Scientist: A loop tryptophan, just after a cysteine and a proline, marks this site on a DUF427 domain-containing protein. The target sequence is: MGNKNSRPSAKSGGASMKSASWNGATLASSDKTEVVEGNQYFPPESLKREYLEASTTTSTCPWKGQAHYYNLKVDGKVNKDAAFYYPQPKDAAKQIKDHVAFWKGVTVK

The starting antibody Fv is: VH: QVQLQESGPGLVKPSQTLSLTCSFSGFSFSTNYYALGWIRQPSGKGLEWLAYITWDDYKEYNPSLKSRLTISKDTSKNQVSLKITSVTAADTAVYFCARFDHDRFAYWGQGTLVTVSS VL: DIQMTQSTSSLSASVGDRVTITCRASQRINNNLAWYQQKPGKAVKLLIYYADNLQSGVPSRFSGSGSGTDYTLTISSLQQEDFATYFCQQHSSYTPTFGQGTKLEIK

Co-folded model of the target and the binder:
Amino acid sequence: MGNKNSRPSAKSGGASMKSASWNGATLASSDKTEVVEGNQYFPPESLKREYLEASTTTSTCPWKGQAHYYNLKVDGKVNKDAAFYYPQPKDAAKQIKDHVAFWKGVTVK
Amino acid sequence: QVQLQESGPGLVKPSQTLSLTCSFSGFSFSTNYYALGWIRQPSGKGLEWLAYITWDDYKEYNPSLKSRLTISKDTSKNQVSLKITSVTAADTAVYFCARFDHDRFAYWGQGTLVTVSS
Amino acid sequence: DIQMTQSTSSLSASVGDRVTITCRASQRINNNLAWYQQKPGKAVKLLIYYADNLQSGVPSRFSGSGSGTDYTLTISSLQQEDFATYFCQQHSSYTPTFGQGTKLEIK
């Protein structure tokens, strides 16, 4: 039996550069983001990890699995749990494994 | 604009199967990675999550109701359906569909009342 | 399952009042909590996510606070359109669960 459910087509025909910024810093920039639930998920190699601090916060999405979080730290200011990712995603979300999305006032454009 | 609208039979007799449909617009499972869920609210009671279905037909059910629930979708029609078998008066409720976004139900329909009565 | 308790089932208030609605979880939920507004015949409206973040398009008179097990929704100056039922929801565990709601009535 072949693949019974094909993944949605790549949105936006052309690779469009996306960037995430907060408090004057670029947190990530990539033309290889994945869009899931309207969130831009940045590949792990595109992250500026000097601005990321591991968080102990987790949450559970019934179809994506357990989410883990980073705090953002830029110029002494902290945005707690403003980045999230799925290190062991369920099969329906495997395309975003270790990719990072941003919320809580982070600008993605 | 994301919009969801539930439809259902209004009245169902005990022991029958309740069928509900959620029609949505502003997104499609063929172009977007989303999950839709069903939530119900019995009169004077709190909300109870029933089921999710994803863009790729993965399904999750509330464990306490799983044996009676079937969720399905028709991607080309932008519809999600829920069936509840062997209904009783306890299944009388307003039924909502909603789209999940990371940590919350970001968009809801207006709900449809279903009454189970002899 | 994590149980969500809203100890006040109904609350009477006047236009202009500052109103607080509380929600308590049976265990720590790490701010994984949302607040919703429900009016009869209308779609449920998301107000607050992650305990204290205002959803886009929601008036700034709404705010959320809390941590651990205890969370509050505050309406700083109640408006006519704010009479509704308010409920919280956690997503820290696999099964999302909801508070039973607090009905805000005009007095």

Colleague: Every structure and effect here is computed, not measured. Numbering is sequential along each chain. Antibody residues are labelled heavy or light; all others are the target's.

Scientist: Is the light Asn32Arg variant predicted to be the better binder here?

Colleague: No, predicted worse. This CDR-L1 asparagine hydrogen-bonds to the Thr58 backbone and rests against Ser59. The arginine cannot be placed reliably, so a poor fit is only a guess. The starting sequence remains the working design.

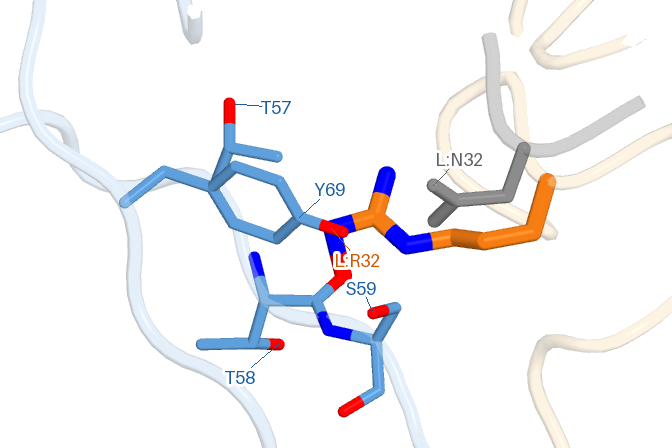
Light Asn32Arg near Thr58 and Ser59, with the old side chain gray, the new one orange and target residues blue. The close-ups each come from a single predicted structure, whose polar contacts are dashed; the text follows the consensus of the predictions, so the two can differ.

Scientist: Does binding rise after heavy Tyr33Arg?

Colleague: Yes, predicted binding rises sharply, and this becomes the working design. In CDR-H1, arginine keeps the tyrosine's Val36 contact and backbone hydrogen bond with Glu37. It gives up Arg7, Pro8 and Gln95 but forms a salt bridge with Glu34. Positive charge probably suits this acidic stretch.

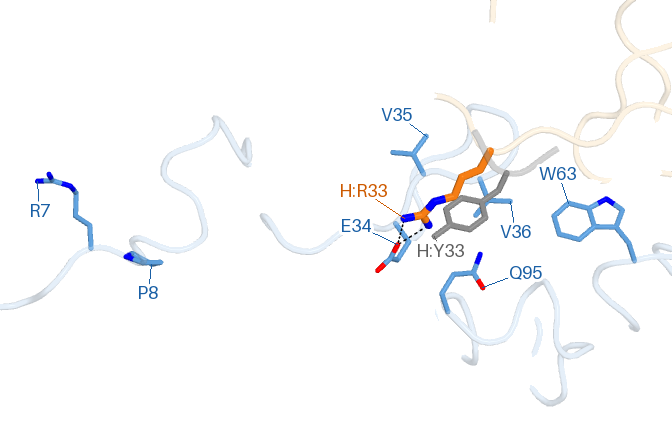
Heavy Tyr33Arg with target Arg7, Glu34 and Val36.

Scientist: Would heavy Tyr58Glu + heavy Phe100Pro + light Tyr94Asp make the binder better?

Colleague: Probably, yes; the prediction improves, so all three carry forward. Heavy Glu58 in CDR-H2 keeps Ala92 but leaves Trp63 and sits near the like-charged Asp91. Heavy Pro100 in CDR-H3 gives up Cys61 and only grazes the target, while light Asp94 in CDR-L3 shifts from Pro62 to Thr60. CDR-H1 gains hydrogen bonds to the Val35 and Glu37 backbones, which may help, but no mutation can be credited alone.

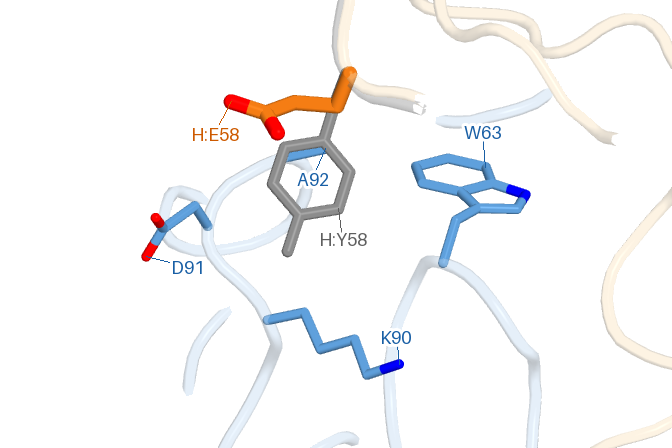
Heavy Tyr58Glu with target Trp63, Asp91 and Ala92.

Scientist: Would you keep or drop heavy Phe29Leu + heavy Asp56Asn + light Asn30Ser + light His91Asn?

Colleague: Keep it as the working design; modelled binding improves. Heavy Asn56 settles against Ala92, and light Ser30 hydrogen-bonds to the Thr58 backbone, where their predecessors hardly reached. Light Asn91 loses Cys61 but retains backbone pairing with Thr60, and heavy position 29 has no lasting contact either way. Light Asn32 also gains Ser59 and Tyr69. A closer CDR-L1 fit may contribute, though CDR-H1 loses its recent gains.

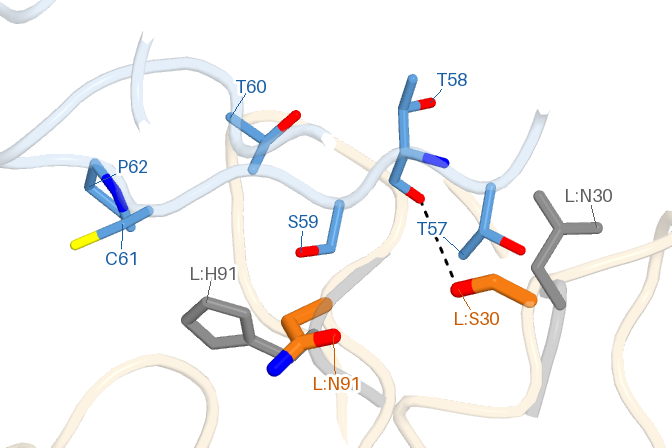
Light His91Asn and light Asn30Ser with target Thr58, Thr60 and Cys61.

Scientist: What's the binding verdict on light Asn53Ile?

Colleague: Indifferent: no real predicted change, so it is not adopted. Either side chain at this CDR-L2 position lies against Lys104, suggesting that extra hydrophobicity buys little.

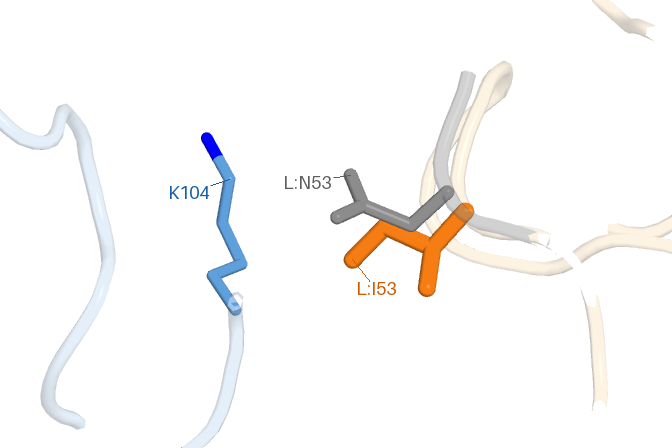
Light Asn53Ile beside target Lys104.

Scientist: Is heavy Glu58Tyr + heavy Asp103Asn + light Tyr50Trp + light Asn91Val predicted to bind better?

Colleague: No, predicted worse. Light Trp50 reaches Thr57 and Tyr69 but loses the tyrosine's hydrogen bond to Asp81. The other mutated positions keep their partners, while light Ser30 loses Thr58 and heavy Thr54 and heavy Asn56 leave Ala92. Those losses may outweigh the added contacts.

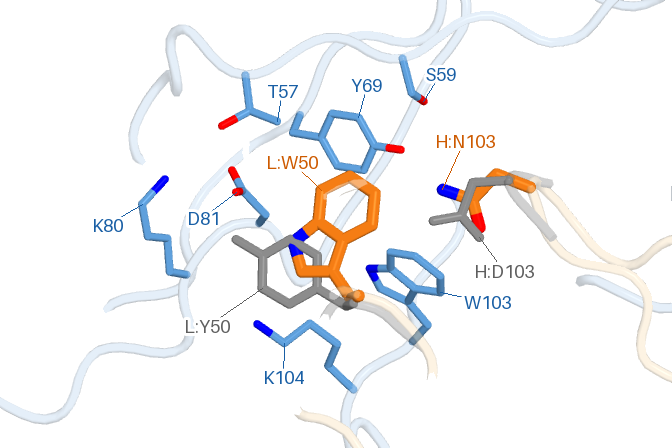
Light Tyr50Trp and heavy Asp103Asn with target Tyr69, Asp81 and Trp103.

Scientist: Would heavy Asn56Ile + light Ser30Asn + light Asn53Glu + light Asp94Gly improve the binder?

Colleague: Probably not; the prediction looks unchanged, and the working design stands. Light Glu53 adds a salt bridge with Lys104, heavy Ile56 reaches Asp91, and light Asn30 adds Thr57, while light Gly94 nearly loses Thr60. These changes may cancel or simply matter little.

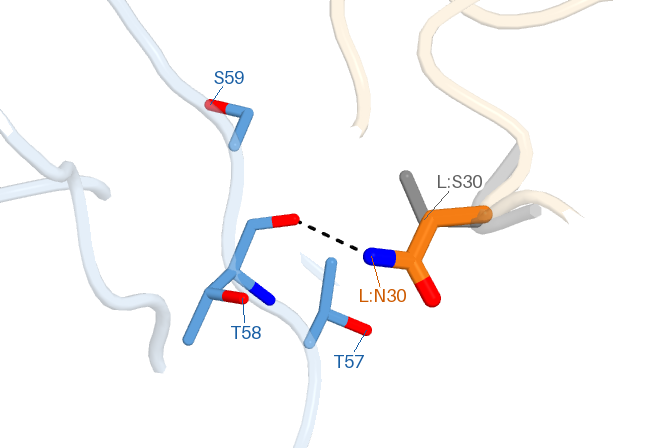
Light Ser30Asn with target Thr57, Thr58 and Ser59.

Scientist: Would you keep the light Asn53Thr variant or drop it?

Colleague: Either way; computed binding doesn't shift, so asparagine stays. Threonine also leans on Lys104, and a new hydrogen bond from light Tyr49 to that residue's backbone brings no evident benefit.

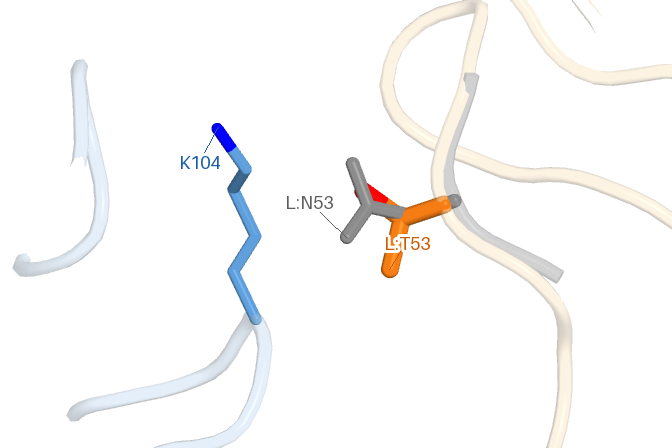
Light Asn53Thr beside target Lys104.

Scientist: What's the verdict on heavy Arg33Asp + heavy Tyr34Thr + heavy Thr54Ser + light Asn53Asp?

Colleague: Unfavorable: weaker predicted binding. Heavy Asp33 retains the Glu37 backbone bond but loses Glu34, Val36 and Gln95; an acid plausibly suits that neighborhood poorly. The smaller heavy Thr34 scarcely reaches Glu37, and heavy Ser54 loses Ala92. A salt bridge from light Asp53 to Lys104 does not compensate.

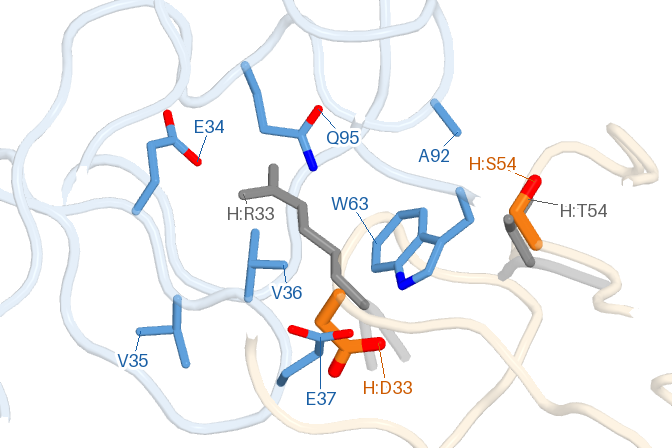
Heavy Arg33Asp and heavy Thr54Ser with target Glu34, Val36, Trp63 and Ala92.

Scientist: Is heavy Arg33Leu + heavy Tyr52Ile + heavy Asp103Leu + light Tyr50Arg predicted to be better?

Colleague: No, predicted comparable, so nothing carries forward. Heavy Leu33 loses the Glu34 salt bridge but still covers Val36 and Gln95. Heavy Ile52 loses Pro62, heavy Leu103 moves from target Trp103 to Cys61, and light Arg50 forms a salt bridge with Asp81. The Glu34 bridge thus seems dispensable here, perhaps because packing survives or the new charge pair compensates.

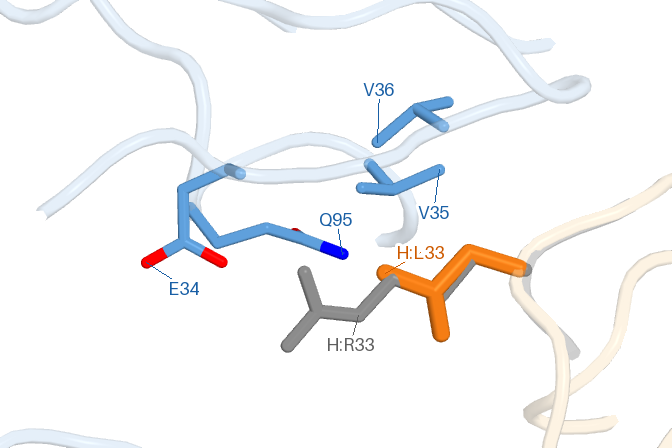
Heavy Arg33Leu with target Glu34, Val36 and Gln95.

Scientist: Does binding rise after heavy Arg33Gly + heavy Asp101Pro + light Asn32Val?

Colleague: No, it falls steeply in the prediction. Heavy Gly33 retains only the backbone bond with Glu37. Heavy Pro101 loses the hydrogen bond to Asn39, and light Val32 loses that to Tyr69. Stripping polar partners from several loops probably adds up.

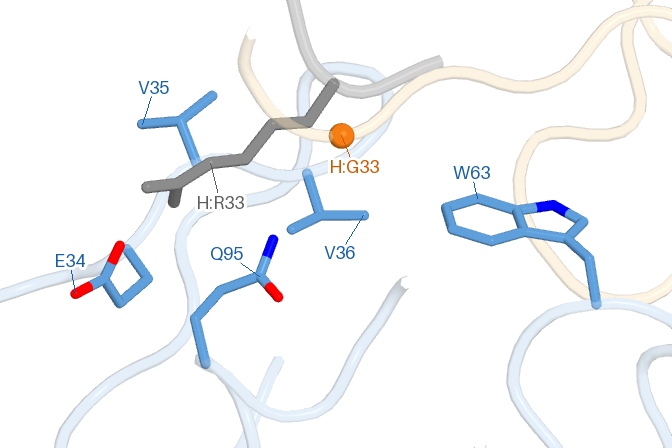
Heavy Arg33Gly with target Glu34, Val36 and Gln95.

Scientist: Would heavy Ala35Gln + heavy His102Lys + heavy Asp103Tyr make the binder better?

Colleague: Probably not; it is predicted far worse. Heavy His102 nestles among Phe84, Tyr86 and Trp103, hydrogen-bonding to Tyr69 and Tyr86. Lysine loses Tyr86 and the backbone hydrogen bonds to Glu37 and Lys64. Heavy Gln35 adds a bond to Glu37, and heavy Tyr103 leaves target Trp103 for Tyr86 and the stretch around Thr60. These apparently cannot replace the original CDR-H3 fit.

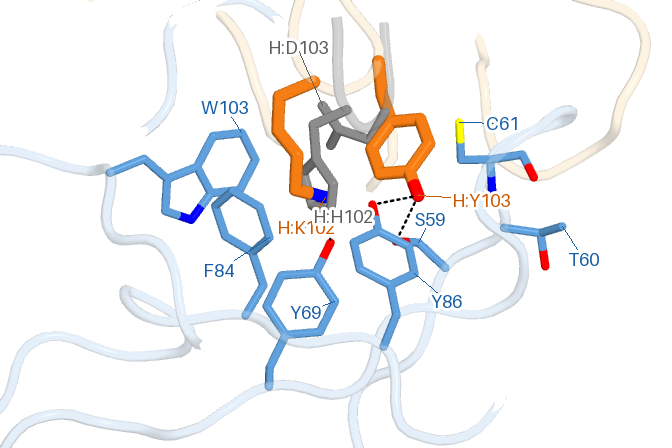
Heavy His102Lys and heavy Asp103Tyr with target Tyr69, Phe84, Tyr86 and Trp103.

Scientist: Would you keep or drop heavy His102Phe + light Tyr49Arg + light Tyr50Gly + light Asn91Ile?

Colleague: Drop it; expected binding suffers badly. Heavy Phe102 still meets Phe84 and Trp103, but the histidine's hydrogen bonds vanish. Light Gly50 abandons Asp81 and Lys104, whereas light Arg49 keeps Trp103 and light Ile91 keeps Thr60. Both the nonpolar ring and the missing light-chain packing could be responsible.

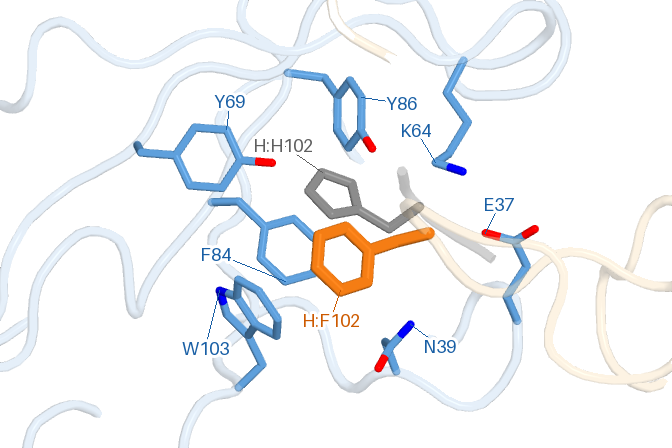
Heavy His102Phe with target Tyr69, Phe84, Tyr86 and Trp103.

Scientist: What's the verdict on heavy Glu60Asp + heavy His102Tyr + light Asn53Thr?

Colleague: Unfavorable: much weaker modelled binding. Heavy Tyr102 keeps Glu37 and Phe84 but loses Lys64, Tyr69, Tyr86 and Trp103, suggesting a poor fit for the larger ring. The shorter heavy Asp60 holds the Lys90 salt bridge but loses Pro62 and Trp63. Light Thr53 slips off Lys104, though that mutation is neutral alone, which points toward the heavy chain.

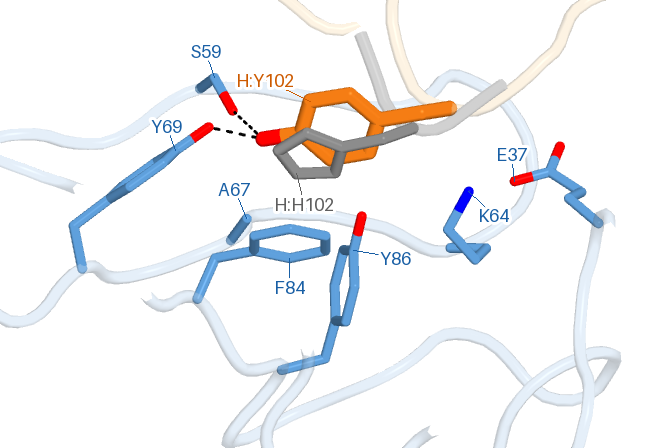
Heavy His102Tyr with target Glu37, Tyr69, Phe84 and Tyr86.

Scientist: Is the heavy Pro100Val variant predicted to be the better binder?

Colleague: No, predicted far worse. Proline only brushes Glu37 and Trp63, and valine actually sits against Trp63. However, heavy Trp49 loses Pro62, and heavy Glu60 loses Pro62 and Trp63. Proline restricts the backbone, so it may hold CDR-H3 in a shape that seats the surrounding interface.

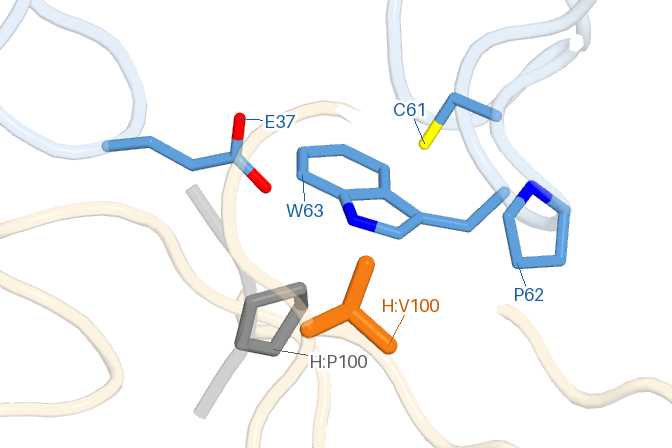
Heavy Pro100Val with target Glu37, Pro62 and Trp63.

Scientist: Does binding rise after heavy Ala35Tyr + heavy Pro100Tyr + heavy His102Met + light Asn32Ser?

Colleague: No, computed binding falls a long way. The mutations replace a small side chain against Trp63, the rigid proline, and residues that hydrogen-bond to Tyr69. Crowding is conceivable, but without a dependable bound structure, contacts cannot explain the result.

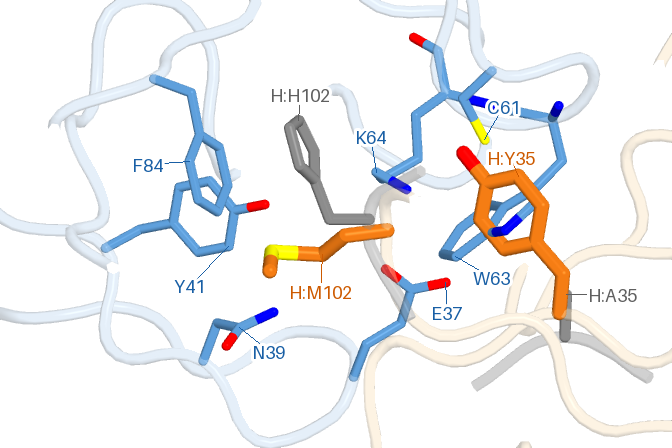
Heavy His102Met and heavy Ala35Tyr, laid onto the working design's pose, with target Trp63 and Phe84.

Scientist: Would heavy Trp55Ser + heavy Glu60Asp + heavy Pro100His + heavy Asp101Lys improve the binder?

Colleague: Probably not; the prediction looks far worse. Heavy Ser55 loses the hydrogen bond to the Ala92 backbone, heavy Asp60 the Lys90 salt bridge, and heavy Lys101 the bond to Asn39. Heavy His100 meets Cys61, Pro62 and Trp63, but added contact there again accompanies a decline, consistent with a shaping role for proline.

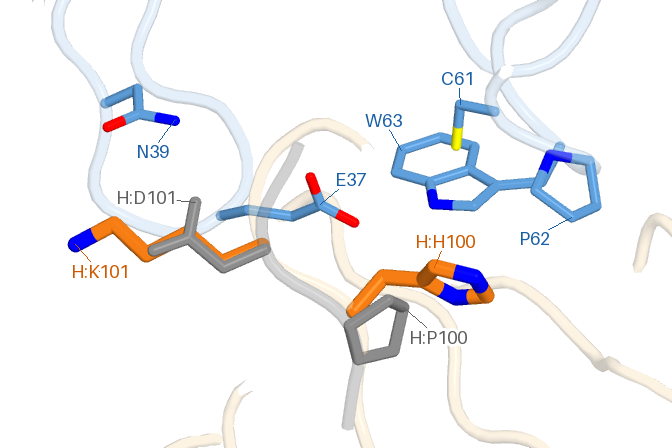
Heavy Pro100His and heavy Asp101Lys with target Glu37, Asn39 and Trp63.

Scientist: Would you keep the heavy Asn56Met variant or drop it?

Colleague: Either way; predicted binding holds level, so asparagine stays. Both side chains touch Ala92. Elsewhere, heavy Arg33 gains a hydrogen bond to the Val35 backbone while light Ser30 loses its bond to Thr58, possibly an even trade.

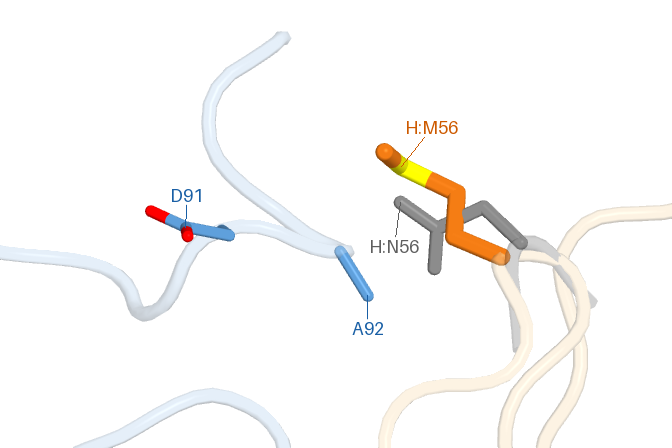
Heavy Asn56Met with target Asp91 and Ala92.

Scientist: Which design comes out best overall?

Colleague: It combines heavy Phe29Leu + Tyr33Arg + Asp56Asn + Tyr58Glu + Phe100Pro with light Asn30Ser + His91Asn + Tyr94Asp. It is predicted to bind far better than the start, with a confidently modelled interface. Its sequence is: VH: QVQLQESGPGLVKPSQTLSLTCSFSGFSLSTNRYALGWIRQPSGKGLEWLAYITWNDEKEYNPSLKSRLTISKDTSKNQVSLKITSVTAADTAVYFCARPDHDRFAYWGQGTLVTVSS VL: DIQMTQSTSSLSASVGDRVTITCRASQRISNNLAWYQQKPGKAVKLLIYYADNLQSGVPSRFSGSGSGTDYTLTISSLQQEDFATYFCQQNSSDTPTFGQGTKLEIK

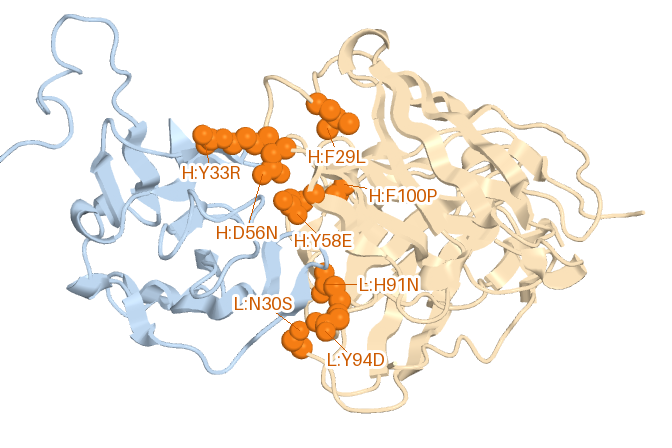
The whole final complex, with the target pale blue, the binder pale orange and side chains that differ from the start as orange spheres.

Scientist: So what does this target want from a binder?

Colleague: The predictions favor a long side chain at heavy 33 that covers Val36, especially arginine, which also pairs with Glu34, and they favor proline at heavy 100. Single mutations support both. They also favor histidine at heavy 102, a compact polar ring among the target's aromatics, although its replacements all come with other mutations.

Around these, the favored design holds Pro62, Trp63 and Lys90 with heavy Glu60, keeps the small heavy Ala35 against Trp63, and hydrogen-bonds through heavy Asp101, light Asn32 and light Tyr50. Light 53 and heavy 56 tolerate varied side chains. The predictions argue against replacing heavy Pro100, heavy His102 or light Asn32 and, less certainly, against glycine or aspartate at heavy 33, bulk at heavy 35, or a shorter acid at heavy 60.